A tyrosine on a strand of the target, a universal stress protein from Candidatus Methanomethylicaceae, meets two aromatic side chains of the starting antibody Fv. Charged helices flank this strand and complete the site. All structures here are computed, and every change in binding is a prediction rather than a measurement.

Target sequence: MKLDKENRIVVAVDLSPISELVMEEASMIAKSLNSDVQIISVISVPGLVVTESDVDRNESRGQEESYVALHKKLVDKYFSDSKLLVETKILYGDPVRKIAEYAEKTNSRMIVLGNRGMGRIQSFLLGSTSEGVIRNSKVSVLVVKK

Starting Fv: VH: QVQLVQSGAEVKKPGESVKVSCKASGYTSDDDEIHWVRQAPGQGLEWMGWINLETGFTQYNEKFKGRVTITADKSTSTAYMELSSLRSEDTAVYYCARDDYFKYYWGQGTTVTVSS VL: DIQMTQSPSSLSASVGDRVTITCKASQNIYYSLAWYQQKPGKAPKLLISSARRLQSGVPSRFSGSGSGTDFTLTISSLQPEDFATYFCQQTLTHPLTFGQGTKVEIK

Backbone model:
């Protein structure tokens, strides 16, 4: 039996500048396919949280607020006149695993992400998140480059 | 089928604490979000917080901050919610719910009665 | 926090009636809304996610519509098993918040 994929794309963004380019490409693709869109961001947490201080908790909340604001901005900018079903989700954990799992468990047709994220690398190198998602995802991956 | 089985009903006095368990069974999932929601008699639903079962990461509703602690034992796939300094208004049914990417499963509920 | 306001708080209807329940968010939540059904003594049951995505096993007489701040749950032809309380929930941001509920009673 062959499972059909949902007409949905997963768009992974972070607070880095490439997220605008990622969304620009993703929105064009989603509108062309008339697809649902899941905009996701991952707040990194260690695989096992042994101790949580007030500073760590406050830092996580600050990131959550920043991602909510980013998601709102991106939806308003790229989908305000669209009838597409667009949702946002903030995930917590390892970015590679959470992005790949989200797309697989939702049976989505593709993942769209940037070639690098919050890293300070200014070369053409593929960032660790995008490389890991490509290597570990069973879902097609589109990498947006600058 | 995924099932969430909660611990049994509790009767408590004001000032005491209660700890409710929520065990997930059926099949495994890598990163389950376990949410805690309560419902006072004749009232609506109130979100208390959540935990990632694998990592132990938590967030709480500020209304309950300082009184609620959510923990997990990933070896047994069990989440716990402890509410301290109980008051009569904490009398409610406490639910756990699993959020697994568009799939939501609820425990059967645990009645906590706080009376003097 | 995002406040969710349902109306009506209760209604009486007959089997076969079309029932409409509304939910209003205090700010734009896009499509991040869920609808639940709850019967006395039971846990809530998810009916609709993403404002309009019907859950598996939920009868097609249930439908959701709306986006932004105004949302509607519709039961096209009320059945005896549909007498229950219905809640909306915003799923955009923490704390997650619920509407106060709408009790659907048999006339």
């Amino acid at each position: 039996m062959k499972l059909d994929k949902e007409n949905r794309i997963v768009v992974a963004v972070d607070l880095s500048p490439i997220s605008e380019l990622v969304m620009e490409e993703a929105s064009m693709i989603a509108k062309s396919l008339n697809s649902d869109v899941q905009i996701i961001s991952v707040i990194s947490v260690p695989g096992l949280v042994v101790t949580e201080s007030d500073v760590d908790r406050n830092e996580s909340r600050g990131q959550e607020e920043s991602y909510v604001a980013l998601h709102k901005k991106l939806v308003d900018k790229y989908f305000s006149d669209s009838k597409l079903l667009v949702e946002t989700k903030i995930l917590y954990g390892d970015p590679v695993r959470k992005i790949a799992e989200y797309a697989e468990k939702t049976n989505s047709r593709m993942i769209v992400l940037g070639n690098r994220g919050m890293g300070r690398i200014q070369s053409f190198l593929l960032g660790s998140t995008s490389e890991g998602v490509i290597r570990n995802s069973k879902v097609s991956v589109l990498v947006v480059k600058k | 089928q995924v099932q969430l089985v909660q611990s049994g009903a509790e009767v408590k006095k004001p000032g005491e604490s209660v700890k409710v368990s929520c065990k997930a069974s059926g099949y495994t999932s890598d990163d389950d979000e376990i949410h805690w929601v309560r419902q006072a008699p004749g009232q609506g639903l109130e979100w208390m917080g959540w935990i990632n079962l694998e990592t132990g990461f938590t967030q709480y509703n500020e209304k309950f901050k300082g009184r609620v602690t959510i923990t997990a034992d990933k070896s047994t796939s069990t989440a716990y919610m402890e509410l301290s300094s109980l008051r009569s208004e904490d009398t409610a049914v406490y639910y756990c719910a699993r959020d697994d990417y568009f799939k939501y499963y609820w425990g059967q509920g645990t009645t906590v009665t706080v009376s003097s | 926090d995002i406040q969710m306001t349902q109306s009506p708080s209760s209604l009486s209807a007959s089997v076969g009636d079309r029932v409409t329940i509304t939910c209003k968010a205090s700010q734009n939540i896009y499509y991040s809304l869920a609808w639940y059904q709850q019967k006395p003594g039971k846990a809530p049951k998810l009916l609709i996610s993403s404002a309009r995505r019907l859950q598996s096993g939920v009868p097609s007489r249930f439908s959701g519509s709306g986006s932004g701040t105004d949302f509607t749950l519709t039961i096209s032809s009320l059945q005896p098993e549909d007498f229950a309380t219905y809640f909306c929930q915003q799923t955009l941001t923490h704390p997650l918040t619920f509407g106060q509920g709408t009790k659907v009673e048999i006339k």

Numbering is sequential along each chain. Heavy- and light-chain residues carry the prefixes H: and L:, and unprefixed residues, such as that tyrosine, Y92, belong to the target. Each candidate is built on, and compared with, the best design so far, called the parent.

The first candidate combines H:D30W and L:Y31N. In CDR-H1, H:D30 lies near the like-charged E101, while in CDR-L1, L:Y31 rests against the loop residue L85. Relative to the parent, predicted binding is stronger, and both edits are carried forward. H:W30 lies against R97, and H:Y101 gains contact with E101. L:N31 keeps the L85 contact and adds a hydrogen bond to the V86 backbone. An amide suits exposed main chain and plausibly contributes, but the two edits are not separated.

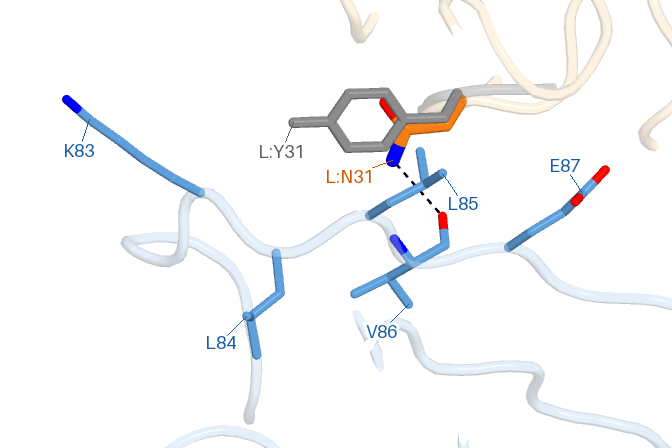
L:Y31N beside K83 to E87, with the old side chain in gray, the new one in orange and target residues in blue. Throughout, dashed lines are the polar contacts of just the one model drawn; the text counts only contacts that most of the models share.

The next pairs H:T58S with L:S50E. H:T58, in CDR-H2, only grazes E52, whereas L:S50, in CDR-L2, touches L85 and hydrogen-bonds to the strand residue E87. With these edits, the binder is predicted to hold the target far more loosely, and the parent stands. H:S58 merely brushes R57. L:E50 puts a carboxylate against E87, and L:R52 loses its contacts with L85 and the K83 backbone. Replacing a hydrogen-bond donor with a repelling charge is the likely cause, although H:T58S is not tested alone.

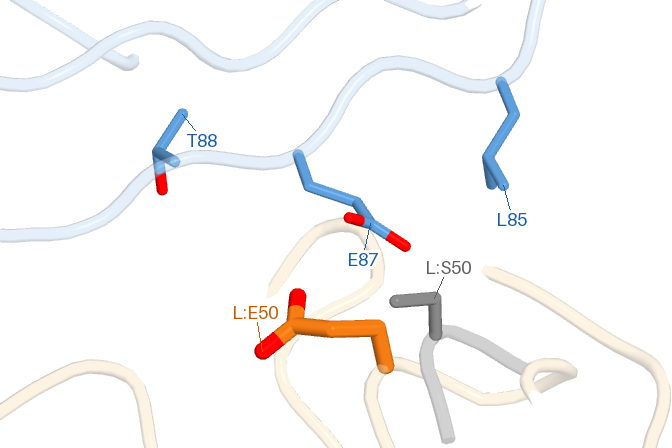
L:S50E with L85, E87 and T88.

L:N31D and L:H94V alter the residue bonded to the V86 backbone and a CDR-L3 histidine that hydrogen-bonds to the helical E64. The outcome is likely much worse binding, and neither edit is kept. The complex cannot be modelled reliably, so any explanation is tentative. Aspartate lacks the donor group of asparagine and brings negative charge toward E87, while valine offers E64 no polar side chain. Either could be responsible.

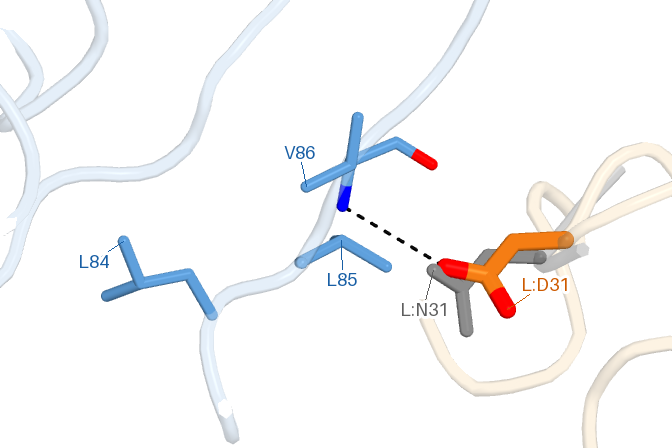
L:N31D with L84, L85 and V86.

H:Q59R and L:H94K both replace hydrogen-bond partners of E64; H:Q59, in CDR-H2, also touches Y92. Predicted affinity turns out higher, and this candidate becomes the parent. Both new side chains form salt bridges with E64, and H:R59 lies along R61 despite their shared charge. Elsewhere, H:E54 gains a salt bridge to K98 and L:L92 reaches K72, while H:D31 loses R97 and H:Y101 loses K98 and E101. Positive charge near E64 probably helps, although the share of each edit is unknown.

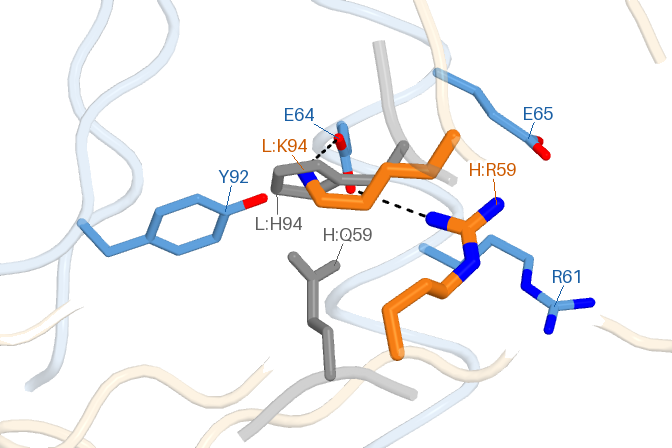
H:Q59R and L:H94K with R61, E64, E65 and Y92.

L:Y30L changes a CDR-L1 tyrosine that lies across K72, V75 and D76 and hydrogen-bonds to D76. Binding is expected to rise, and the edit joins the parent. Leucine gives up D76 but retains K72 and V75. The L:N28 backbone now hydrogen-bonds to K72, L:L92 moves from K72 to V68, and H:D31 bridges to K98, while L:N31 loses L85. A smaller aliphatic group may let the loop settle better against the helix, enough to outweigh the lost hydrogen bond.

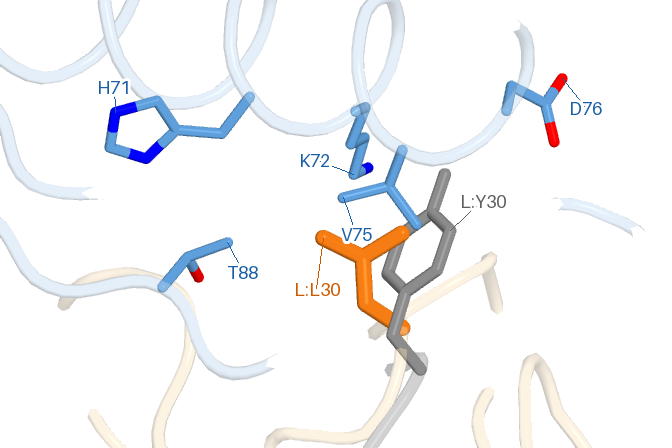
L:Y30L with H71, K72, V75, D76 and T88.

H:Y101T and L:R53K follow. H:Y101, in CDR-H3, leans on Y102 and K105. L:R53, in CDR-L2, forms salt bridges with D36 and E87, touches L85 and sits near R8. Were the binder to take on both, the predicted result would be essentially no change, so the parent is retained. H:T101 keeps only Y102, and L:K53 keeps its neighbors apart from D36. The lost contacts with K105 and D36 therefore appear dispensable, unless the edits offset each other.

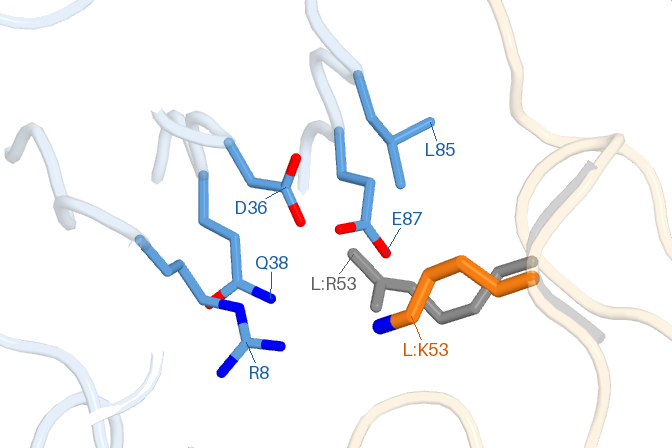
L:R53K with R8, D36, Q38, L85 and E87.

L:S32K lengthens a CDR-L1 residue that scarcely reaches T88. Against the parent, computed binding is equivalent, and the edit is dropped. The lysine hydrogen-bonds to the T88 backbone, while the bridge between H:D31 and K98 disappears. The new bond may only just repay the cost of ordering a flexible side chain.

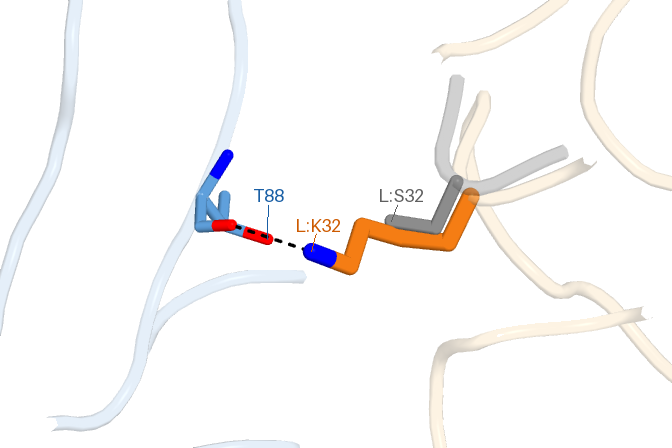
L:S32K with T88.

H:W30D restores the starting aspartate where tryptophan now only skims R97, and H:F102G removes a CDR-H3 ring that rests on T106. The resulting binder is predicted to bind much as before and is not adopted. Neither new residue makes a persistent contact, although H:T55 gains Y92 and L:N31 regains L85. Both large rings seem expendable here, which hints that L:Y31N mattered more than H:D30W in the first candidate.

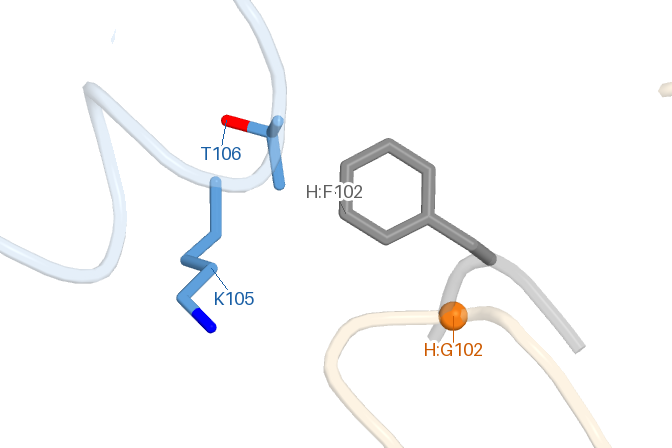
H:F102G with K105 and T106.

H:D99E and L:L92I are conservative edits to the CDR-H3 salt-bridge partner of K89 and to the CDR-L3 residue touching V68. The verdict is likely no change in binding, and the parent remains. H:E99 preserves the bridge, L:I92 contacts both V68 and K72, and H:T55 gains Y92. Both positions appear to tolerate a change of shape when their chemistry is conserved.

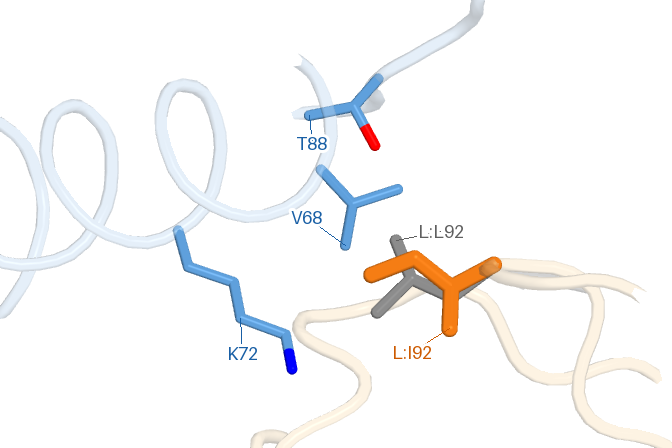
L:L92I with V68, K72 and T88.

H:R59S and L:S50W replace the arginine that contacts R61 and E64 and the serine hydrogen-bonded to E87. Predicted affinity comes out lower, and both edits are discarded. H:S59 makes no lasting contact. L:W50 lies against E87 and bonds to the T88 backbone, but the hydrogen bond to E87 is gone, L:R52 loses the K83 backbone and L:R53 loses L85. As with L:S50E, a larger residue may unseat CDR-L2, although the shortened H:59 side chain could also contribute.

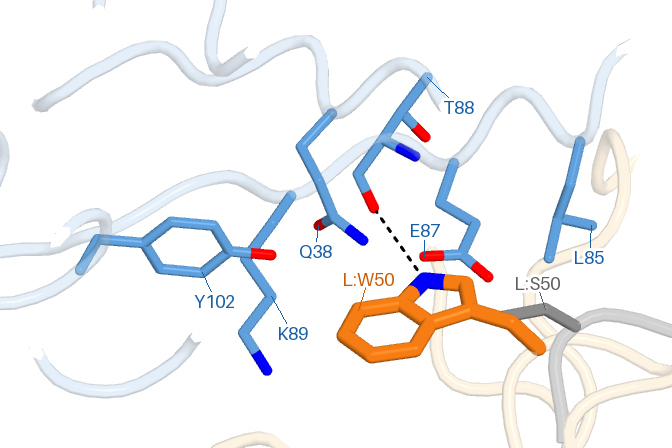
L:S50W with Q38, L85, E87, T88, K89 and Y102.

H:W30D is next paired with H:R59L, removing the marginal tryptophan contact with R97 and the arginine contacts with R61 and E64. Binding is expected to hold, and the parent is unchanged. This time H:D30 forms a salt bridge with R97, while H:L59 nestles against R57 and Y92. L:L30 also reaches T88, and L:K94 adds a backbone hydrogen bond with E64. The charge at H:59 thus seems replaceable, perhaps because nonpolar contact compensates and L:K94 still serves E64.

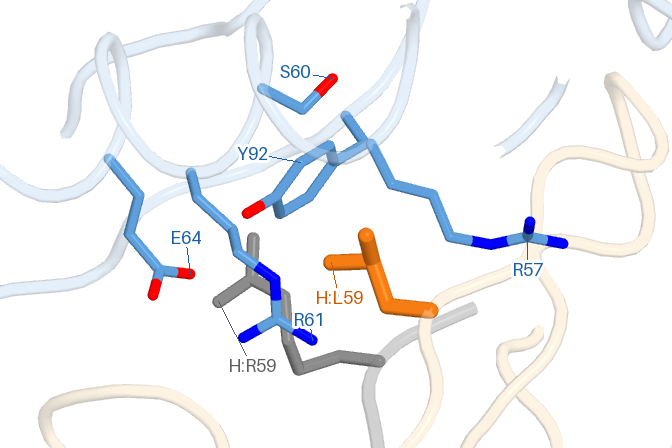
H:R59L with R57, S60, R61, E64 and Y92.

H:R59K alone changes the same partner of R61 and E64. Adopting it would bring no predicted change in binding, so arginine stays. Lysine reproduces both the contact with R61 and the salt bridge to E64, suggesting that the guanidinium group offers nothing special here.

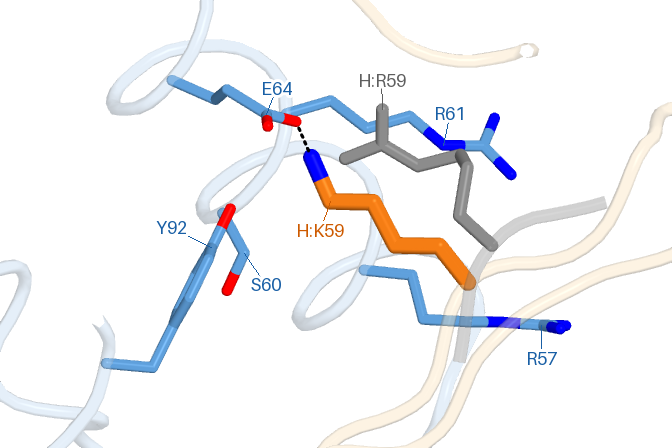
H:R59K with R57, S60, R61, E64 and Y92.

L:Q27E places an acid in CDR-L1 where glutamine makes only slight contact with K72. Compared with the parent, modelled binding is equivalent, and the edit is not retained. A salt bridge to K72 does form, but at the rim of the interface it probably gains little over interaction with water.

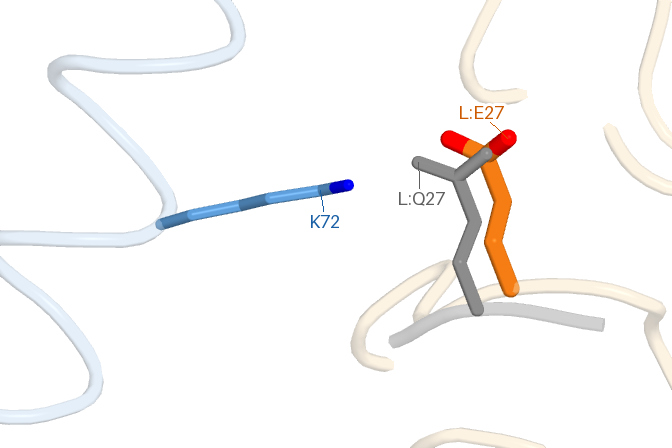
L:Q27E with K72.

H:D31E extends the CDR-H1 partner of K98, and L:R52K replaces a CDR-L2 arginine that touches L85 and hydrogen-bonds to the backbones of K83 and L84. This binder is predicted to bind as before, leaving the parent in place. H:E31 keeps the K98 bridge, but L:K52 has no stable contact. H:E62 also loses its bridge to R61, and H:F102 leaves T106. The contacts do not explain why these losses cost so little.

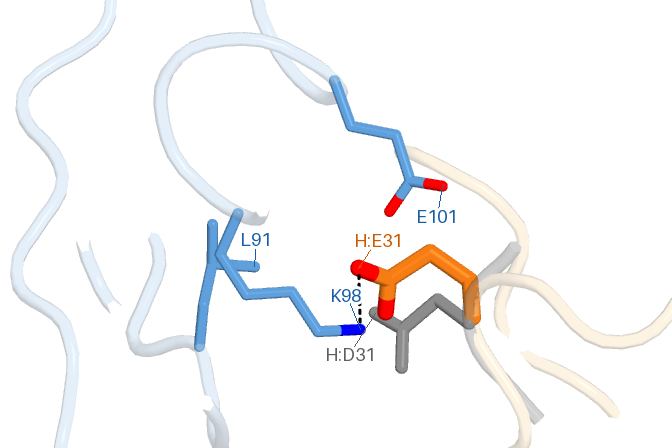
H:D31E with L91, K98 and E101.

H:Y101F removes the hydroxyl from the ring lying against Y102 and K105. In short, binding is likely unchanged, and tyrosine is kept. Phenylalanine retains both contacts and adds T106, while H:F102 shifts from T106 to K89 and H:D31 loses K98. Together with the threonine variant, this suggests that the position needs neither the tyrosine hydroxyl nor necessarily a ring.

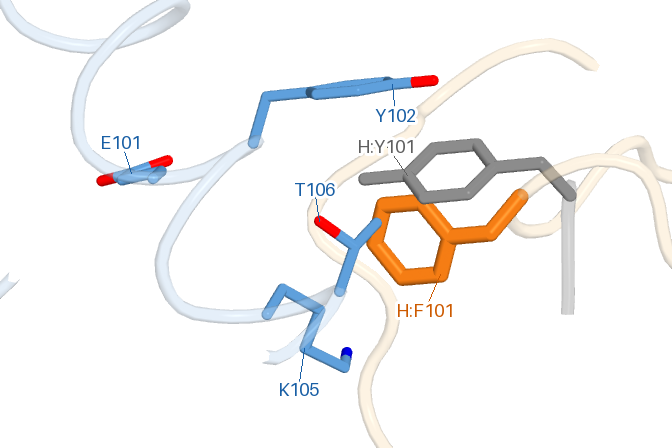
H:Y101F with E101, Y102, K105 and T106.

L:K94T removes the light-chain salt bridge to E64. Computed affinity proves about the same, and the lysine stays. Threonine hydrogen-bonds to E64 through both side chain and backbone, and L:T93 joins in. H:N52 gains a bond to the Y92 backbone and L:L30 reaches T88, while H:D31 loses K98. With H:R59 still present, neutral donors apparently suffice, an option the valine side chain tried earlier does not offer.

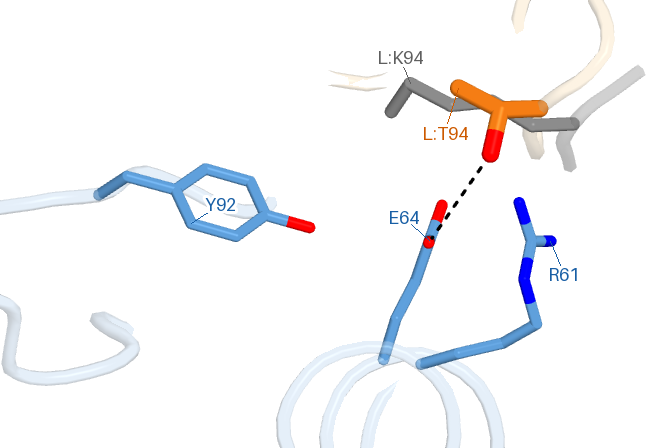
L:K94T with R61, E64 and Y92.

H:D31E is also combined with L:N28G. H:D31 bridges to K98, and L:N28, in CDR-L1, bonds to K72 through its backbone. Binding is expected to stay level, and the parent is kept. H:E31 now pairs with R97 but approaches the like-charged E101, and H:T55 gains Y92. Glycine preserves the bond to K72, as is reasonable for an interaction that needs no side chain.

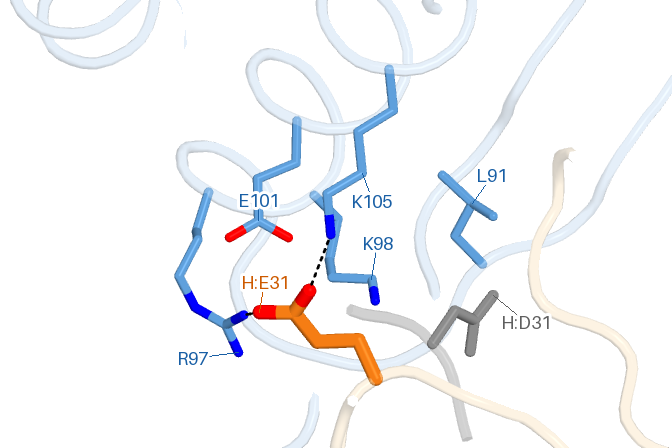
H:D31E with L91, R97, K98, E101 and K105.

The best design overall is the fifth candidate, carrying H:D30W, H:Q59R, L:Y30L, L:Y31N and L:H94K. It is predicted to bind far better than the starting Fv, and its interface is modelled with confidence.

Final Fv: VH: QVQLVQSGAEVKKPGESVKVSCKASGYTSWDDEIHWVRQAPGQGLEWMGWINLETGFTRYNEKFKGRVTITADKSTSTAYMELSSLRSEDTAVYYCARDDYFKYYWGQGTTVTVSS VL: DIQMTQSPSSLSASVGDRVTITCKASQNILNSLAWYQQKPGKAPKLLISSARRLQSGVPSRFSGSGSGTDFTLTISSLQPEDFATYFCQQTLTKPLTFGQGTKVEIK

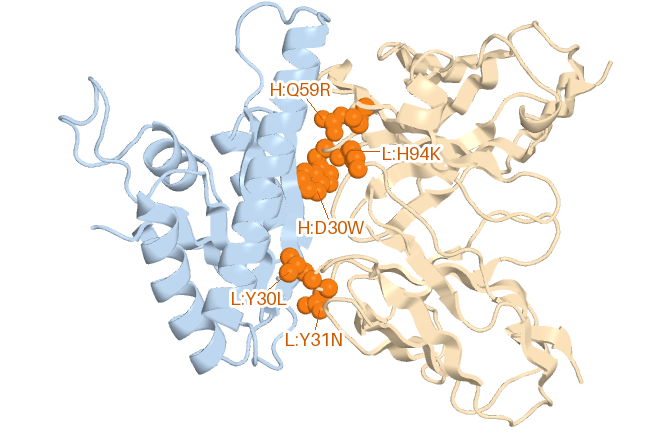
The final complex, with the target in pale blue, the binder in pale orange and side chains that differ from the start as orange spheres.

For this target, the predictions favor a compact aliphatic residue at L:30 against K72 and V75, a neutral amide at L:31 for the V86 backbone, and a small hydrogen-bond donor at L:50 facing E87, with a basic L:53 alongside. E64 is best met by polar partners from H:59 and L:94, with positive charge on at least one. The aromatics H:W50 and H:F57 around Y92 are never varied, so their importance is inferred from structure alone, as is the need for acids at H:31, H:54 and H:99 opposite R97, K98 and K89. H:30, H:101 and H:102 appear permissive, and extra polar contacts from L:27 or L:32 bring no predicted gain. On the evidence of paired edits, the changes to avoid are acid or bulk at L:50, acid at L:31, and a nonpolar side chain at L:94.